Engineer: How does an antibody grip a surface crowded with arginines and lysines, with hydrophobic side chains in between? That is the problem at this site on a RelE/ParE family toxin from a Rubrobacteraceae bacterium.

Target: MGTSSPKRRLFVNRAGVESLLELPKNIQRQALRKMGTVEAAPESAGYPLRKPLQGFRGIHSGRYRIIWRLLTLAEGEVAAEVVYVGIRSEGAQRDAYAELQKHFNALDL

Starting Fv: VH: EVQLQESGPSLVKPSQTLSLTCSVTGDSVDSGDWSWIRKFPGNKLEYMGYIESYGGEYYHPSLKSRISITRDTSKNQYYLQLNSVTTEDTATYYCASDFLDVWGAGTTVTVSS VL: DIVLTQSPATLSVTPGDSVSLSCRASQSIDNQLHWYQQKSHESPRLLIKYANQLESGIPSRFSGSGSGTDFTLSINSVETEDFGMYFCQQEFDDPFTFGGGTKLEIK

This is the structural model for those sequences.
Amino acid sequence: MGTSSPKRRLFVNRAGVESLLELPKNIQRQALRKMGTVEAAPESAGYPLRKPLQGFRGIHSGRYRIIWRLLTLAEGEVAAEVVYVGIRSEGAQRDAYAELQKHFNALDL
Amino acid sequence: EVQLQESGPSLVKPSQTLSLTCSVTGDSVDSGDWSWIRKFPGNKLEYMGYIESYGGEYYHPSLKSRISITRDTSKNQYYLQLNSVTTEDTATYYCASDFLDVWGAGTTVTVSS
Amino acid sequence: DIVLTQSPATLSVTPGDSVSLSCRASQSIDNQLHWYQQKSHESPRLLIKYANQLESGIPSRFSGSGSGTDFTLSINSVETEDFGMYFCQQEFDDPFTFGGGTKLEIK
């Protein structure tokens, strides 16, 4: 006899890990703490992104953004896939949303 | 060149909703990132919140239950709504670009009976 | 909240003097510190971003330094147009906060 309950899970893909590790250590710690909020409620945490990044969600930590999309796991469980962590900066250079858009376009998905 | 101008009432009664408009020229409100800041009597500044072109938003935690920032692309404006005001909301209100490199002229709002 | 403490509260100087304004953070904010000037009856103006990056159009007599918790805005040879309020601001963590300001006034 067992109980079945949905597990809320968070994964960080390769681009997410690489972007996170480029950040200062204290920012990495802040981001990891904020990921706990995302893991607890991946469908409702933060805010949905608009065109051209619809389908992604974001949450802020200071000027830094954690960006994820939803995954449906086995048995219909919902998890977050963190795809990018980066700074919001003026213009397109090194901006977290602009970097994600470049990555997304390069994958042609 | 981006320019910002606030407009709205100069006097609001306690418990009412404060509604301010920022008119944006020189850029599209839908493609930019936009902030509201206020300055209290005594020169204390407070970052109230912002909205982003990609859908991100931030509100100061002390205001979160009663503030909203929205935009209207057809009018090229964005708005501040602050519900349930008290005399402690008396301040000069500024709209600004998100990185605060462009500011409006400011509009003074008094909350009084 | 991250508290920014500016000192002195008021600095009285003669045009031509060189001055330094202090901003101290209650915790490390790396370089996420910006400086603004506000003259009487004007809106704030961004001077320095990220501790030491001079904003376009700002006179080179302004400079910023520091990282972590201790930050300085320097004005080399103050001009009459420089009198007014100076604020620091952090964007390291929520909520974003400003310092209490330093008033630069004519002696």

Analyst: Charge and shape both need considering. Every structure and outcome here is predicted, and none is measured. Numbering is sequential along each chain.

Engineer: What does VH F99R in CDR-H3 do, together with VL D94T in CDR-L3?

Analyst: The mutant ranks far worse. VH F99 lies against target R63, R88, S89 and E90, while VL D94 hydrogen-bonds to target H60. No reliable pose emerges, so repulsion between the new arginine and the target's is only an inference.

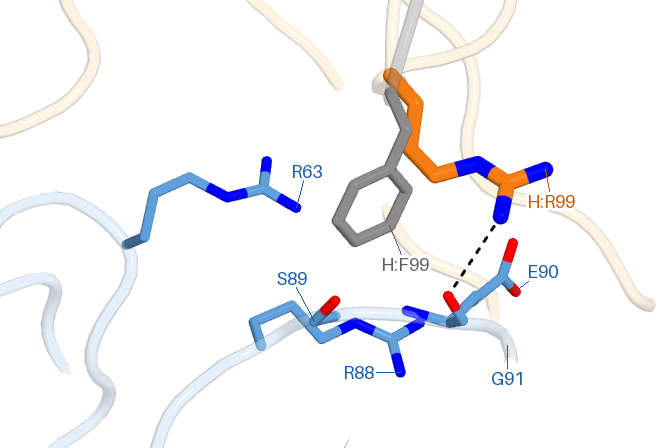
VH F99R near target R63, R88 and E90, with the old side chain gray, the new one orange and target residues blue. These views use one predicted model apiece and draw its polar contacts as dashes; the description keeps to bonds found in a majority of the models.

Engineer: And VH E52F in CDR-H2 with VL D30Y in CDR-L1?

Analyst: That pair is predicted to be severely damaging. VH E52 forms salt bridges with target R65 and R88 and hydrogen-bonds to Y97; VL D30 hydrogen-bonds to target N26. Phenylalanine cannot replace those polar bonds, though the pose is uncertain and either mutation could contribute.

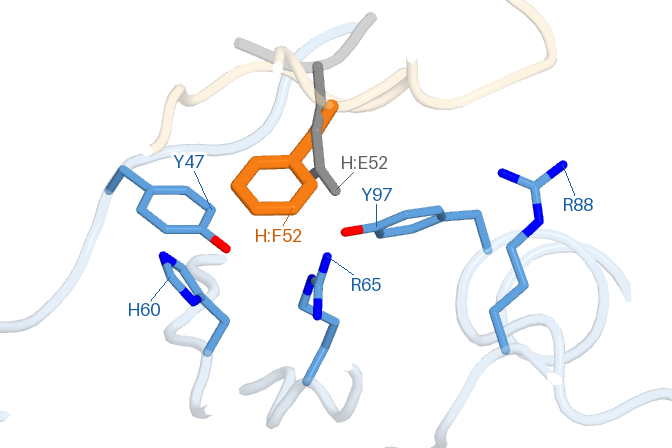
VH E52F near target R65, R88 and Y97.

Engineer: Suppose VH F99R comes with VL E91W in CDR-L3.

Analyst: We expect a weaker binder. VL E91 holds target R63 by a salt bridge, packing and a backbone hydrogen bond. The model cannot settle on a pose, but both mutations alter partners of that arginine.

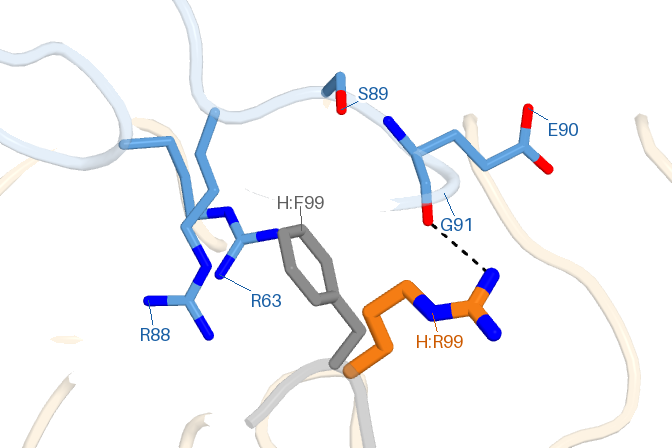
VH F99R near target R63, R88, S89 and E90.

Engineer: What about VL E91F alone?

Analyst: It ranks far worse, with no dependable pose. An aromatic ring can stack against arginine, but here it apparently cannot replace the carboxylate that pairs with target R63.

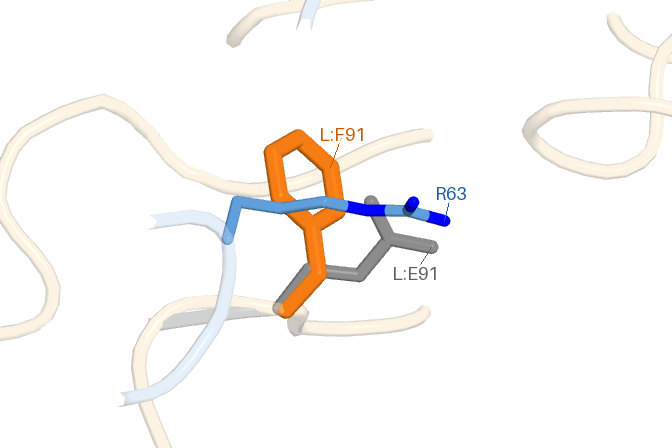
VL E91F laid onto the parent pose, beside target R63.

Engineer: How does VL D94S fare?

Analyst: This mutation is predicted to be damaging. Serine is shorter and neutral, so it may not sustain the aspartate's hydrogen bond to target H60. The mutant's placement is too uncertain to tell.

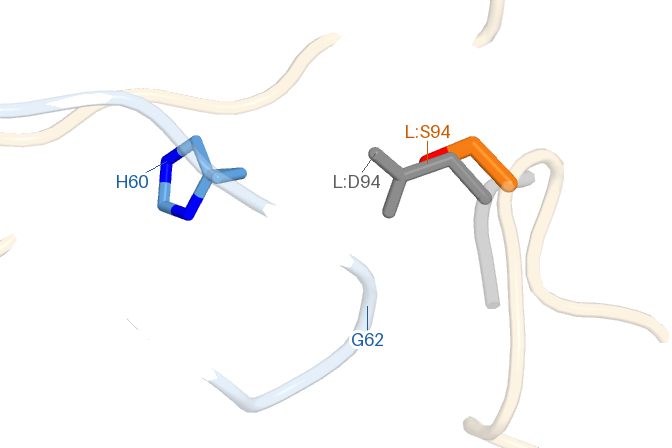
VL D94S near target H60 and G62.

Engineer: What happens with VH Y54K and G56L in CDR-H2?

Analyst: A much weaker binder is expected, with no trustworthy pose. VH Y54 nestles against target P52, L53 and Y97, and hydrogen-bonds to Q101 and the R50 backbone. VH G56 grazes target Y47 and Y97. Lysine may forfeit the ring's packing, and leucine may crowd the loop.

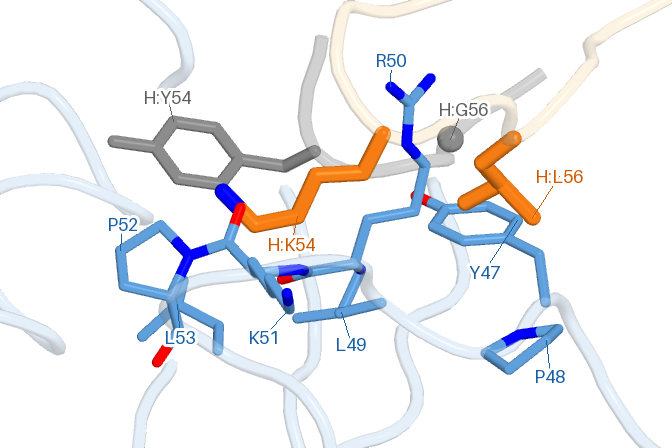
VH Y54K and G56L laid onto the parent pose, near target Y47, R50, P52 and L53.

Engineer: Consider VH D30W in CDR-H1, VH D101N in CDR-H3 and VL F92D in CDR-L3.

Analyst: Together they rank worse. VH D101N removes a negative charge near target E90, but the mutant also gives up VH D30's salt bridge to target R50 and VL F92's ring against target I27 and Q30. Those losses may dominate, though the pose is unresolved.

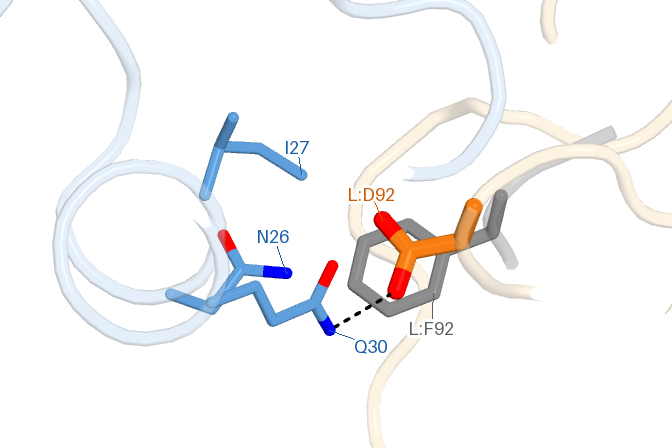
VL F92D near target N26, I27 and Q30.

Engineer: What does VH D98E in CDR-H3 do?

Analyst: It is expected to be a stronger binder. Aspartate forms a salt bridge and a backbone hydrogen bond with target R63. Glutamate keeps both, rests against R63 and also pairs with R65 and R88, presumably thanks to its longer reach. VH S53 gains a backbone hydrogen bond to target R50. This becomes the parent sequence.

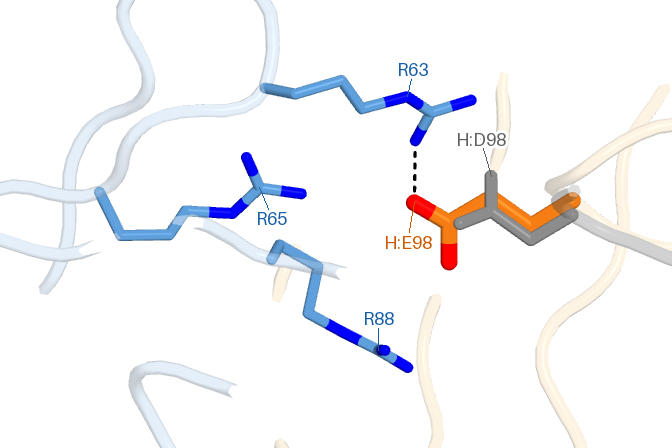
VH D98E among target R63, R65 and R88.

Engineer: How about VH D101I, VL S28L in CDR-L1 and VL D94E?

Analyst: The combination ranks worse. VL E94 keeps the bond to target H60 and adds a salt bridge to K34, VH I101 meets target E90, and VL position 28 still only brushes target N26. However, VH E98 loses target R65 and VH E57 loses its packing with target Y47, which may outweigh the gains.

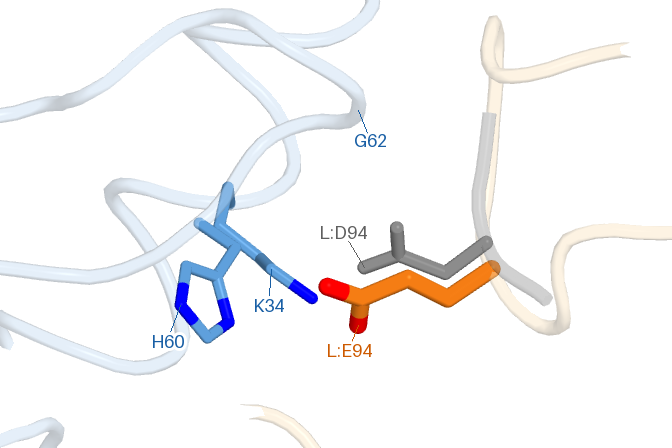
VL D94E near target K34, H60 and G62.

Engineer: And VH S53A in CDR-H2, VH D101N and VL Y50F in CDR-L2?

Analyst: This set is predicted to be advantageous. VL Y50 hardly reaches target S89, whereas phenylalanine settles against R63 and I87. VH N101 removes the like charge near target E90, and VH A53 keeps the backbone bond to target R50. VL D93 loses its hydrogen bond to target Q30. Better packing and less repulsion plausibly help, and all three mutations join the parent sequence.

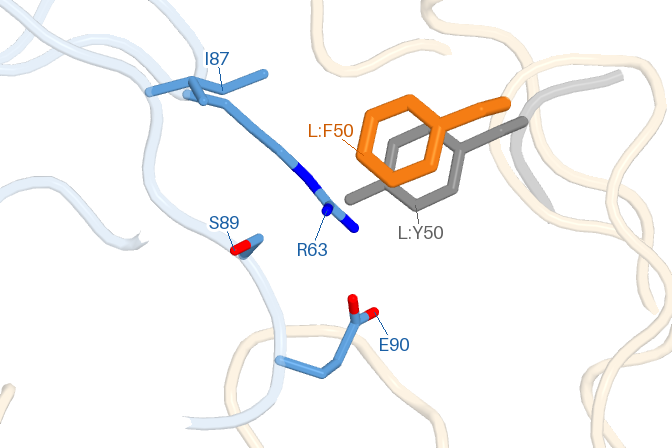
VL Y50F near target R63, I87 and S89.

Engineer: What follows from VH E57I in CDR-H2 with VL Q32L in CDR-L1?

Analyst: The mutant ranks better. VH position 57 trades a backbone hydrogen bond to target H60 for light contact with Y47 and H60. VL position 32 stays close to target Y64 and I87, skimming I27 instead of R63. These faint contacts explain little, but VL D93 now leans on target Q30 and VL D94 bonds to the target G62 backbone. Both mutations are carried forward.

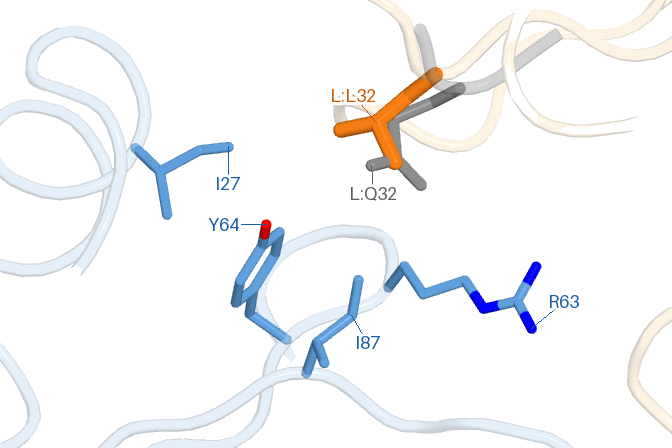
VL Q32L near target I27, R63, Y64 and I87.

Engineer: Take VH D33E in CDR-H1 with VH G55Q and G56F in CDR-H2.

Analyst: The predicted damage is large, and no convincing pose remains. VH D33 pairs with target R88, and both glycines sit near target Y47. Glutamate might misplace the charge, or bulky side chains might distort the glycine turn.

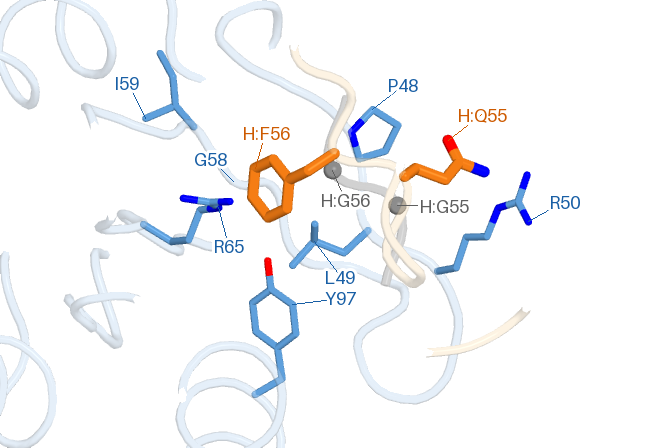
VH G55Q and G56F near target P48, R50, R65 and Y97.

Engineer: What about VH D30G, VH G55D and VL D94T?

Analyst: That is expected to be a far weaker binder. It removes the acids that engage target R50, H60 and G62, and replaces a glycine bordering target P48. With no credible pose, the causes cannot be separated.

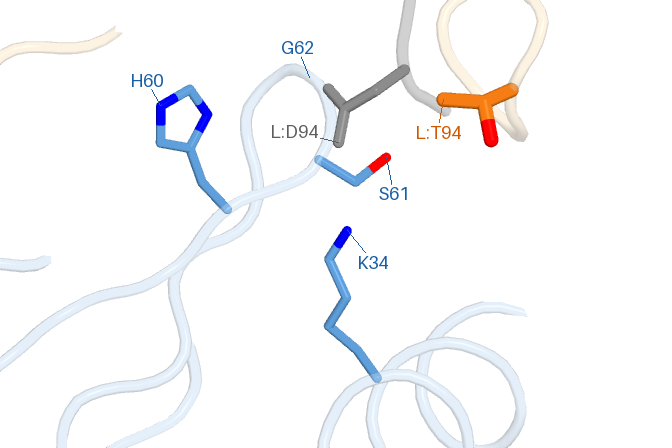
VL D94T near target K34, H60 and G62.

Engineer: How do VL D30P and F50H compare with the parent sequence?

Analyst: They rank worse. Proline loses the hydrogen bond to target N26, and histidine fails to keep the packing against target R63 and I87. New hydrogen bonds from VH I57's backbone to target H60 and from VH N101 to target E90 apparently do not compensate.

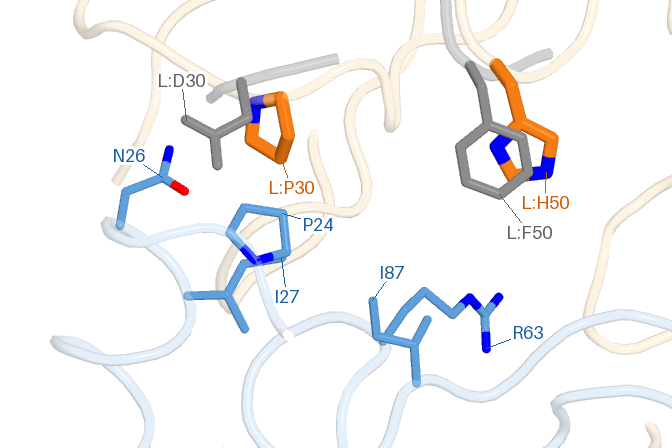
VL D30P and F50H near target N26, R63 and I87.

Engineer: And VH Y58H in CDR-H2 with VL D94Q and F96W in CDR-L3?

Analyst: They are predicted to be highly damaging. The parent residues surround target H60 and G62, where changes in ring size and charge may spoil the fit. That is tentative, since the mutant cannot be placed reliably.

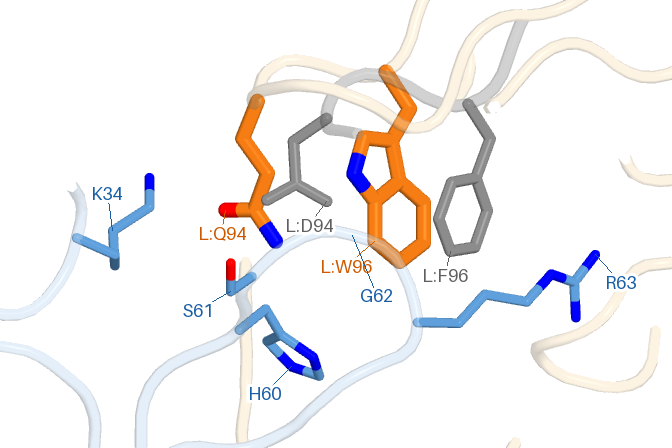
VL D94Q and F96W near target H60, G62 and R63.

Engineer: What do VH F99Q, VL D30L and VL F92L give?

Analyst: The ranking is far worse. VH Q99 loses the ring's packing against target R63 and R88. VL L30 swaps the hydrogen bond to target N26 for contact with P24, N26 and I27. VL L92 keeps only a backbone bond to target Q30. VH E98 also shifts from target R65 and R88 to R63, and VL F50 loses R63, suggesting wider disruption.

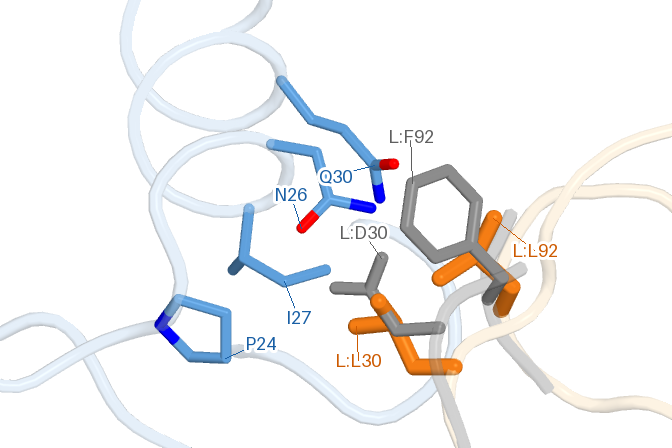
VL F92L and D30L near target P24, N26, I27 and Q30.

Engineer: Which design comes out best overall?

Analyst: The one carrying VH S53A, E57I, D98E and D101N with VL Q32L and Y50F. It ranks far better than the start, with a confidently predicted interface.

Best Fv: VH: EVQLQESGPSLVKPSQTLSLTCSVTGDSVDSGDWSWIRKFPGNKLEYMGYIEAYGGIYYHPSLKSRISITRDTSKNQYYLQLNSVTTEDTATYYCASEFLNVWGAGTTVTVSS VL: DIVLTQSPATLSVTPGDSVSLSCRASQSIDNLLHWYQQKSHESPRLLIKFANQLESGIPSRFSGSGSGTDFTLSINSVETEDFGMYFCQQEFDDPFTFGGGTKLEIK

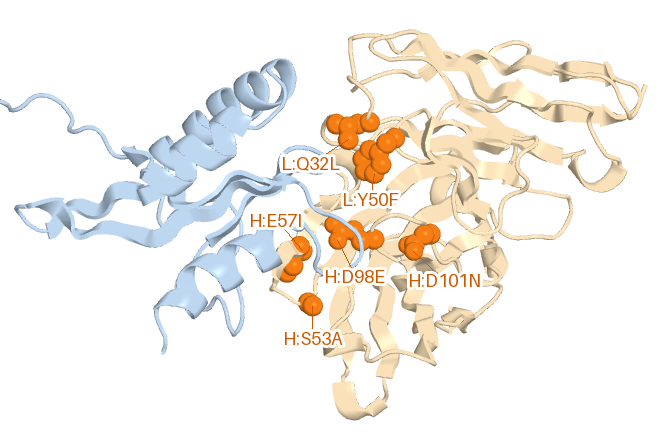
The final complex, with the target pale blue, the binder pale orange and side chains differing from the start as orange spheres.

Engineer: So what does this target want?

Analyst: The predictions favor well-placed acids against its arginines: VH D30 for R50, VH D33 for R88, VH E52 and E98 for R65 and R88, and VL E91 for R63. Aspartate suits VL 94 beside target H60, and VL 30 beside N26. Aromatic rings at VH 54 and 99 and VL 50 and 92 supply packing.

Single mutations give the clearest evidence, favoring glutamate at VH 98 and VL 91 and aspartate at VL 94. More tentatively, the predictions favor keeping the glycines at VH 55 and 56, and avoiding a negative charge near target E90, a positive charge among the target's arginines, or polar replacements for those rings.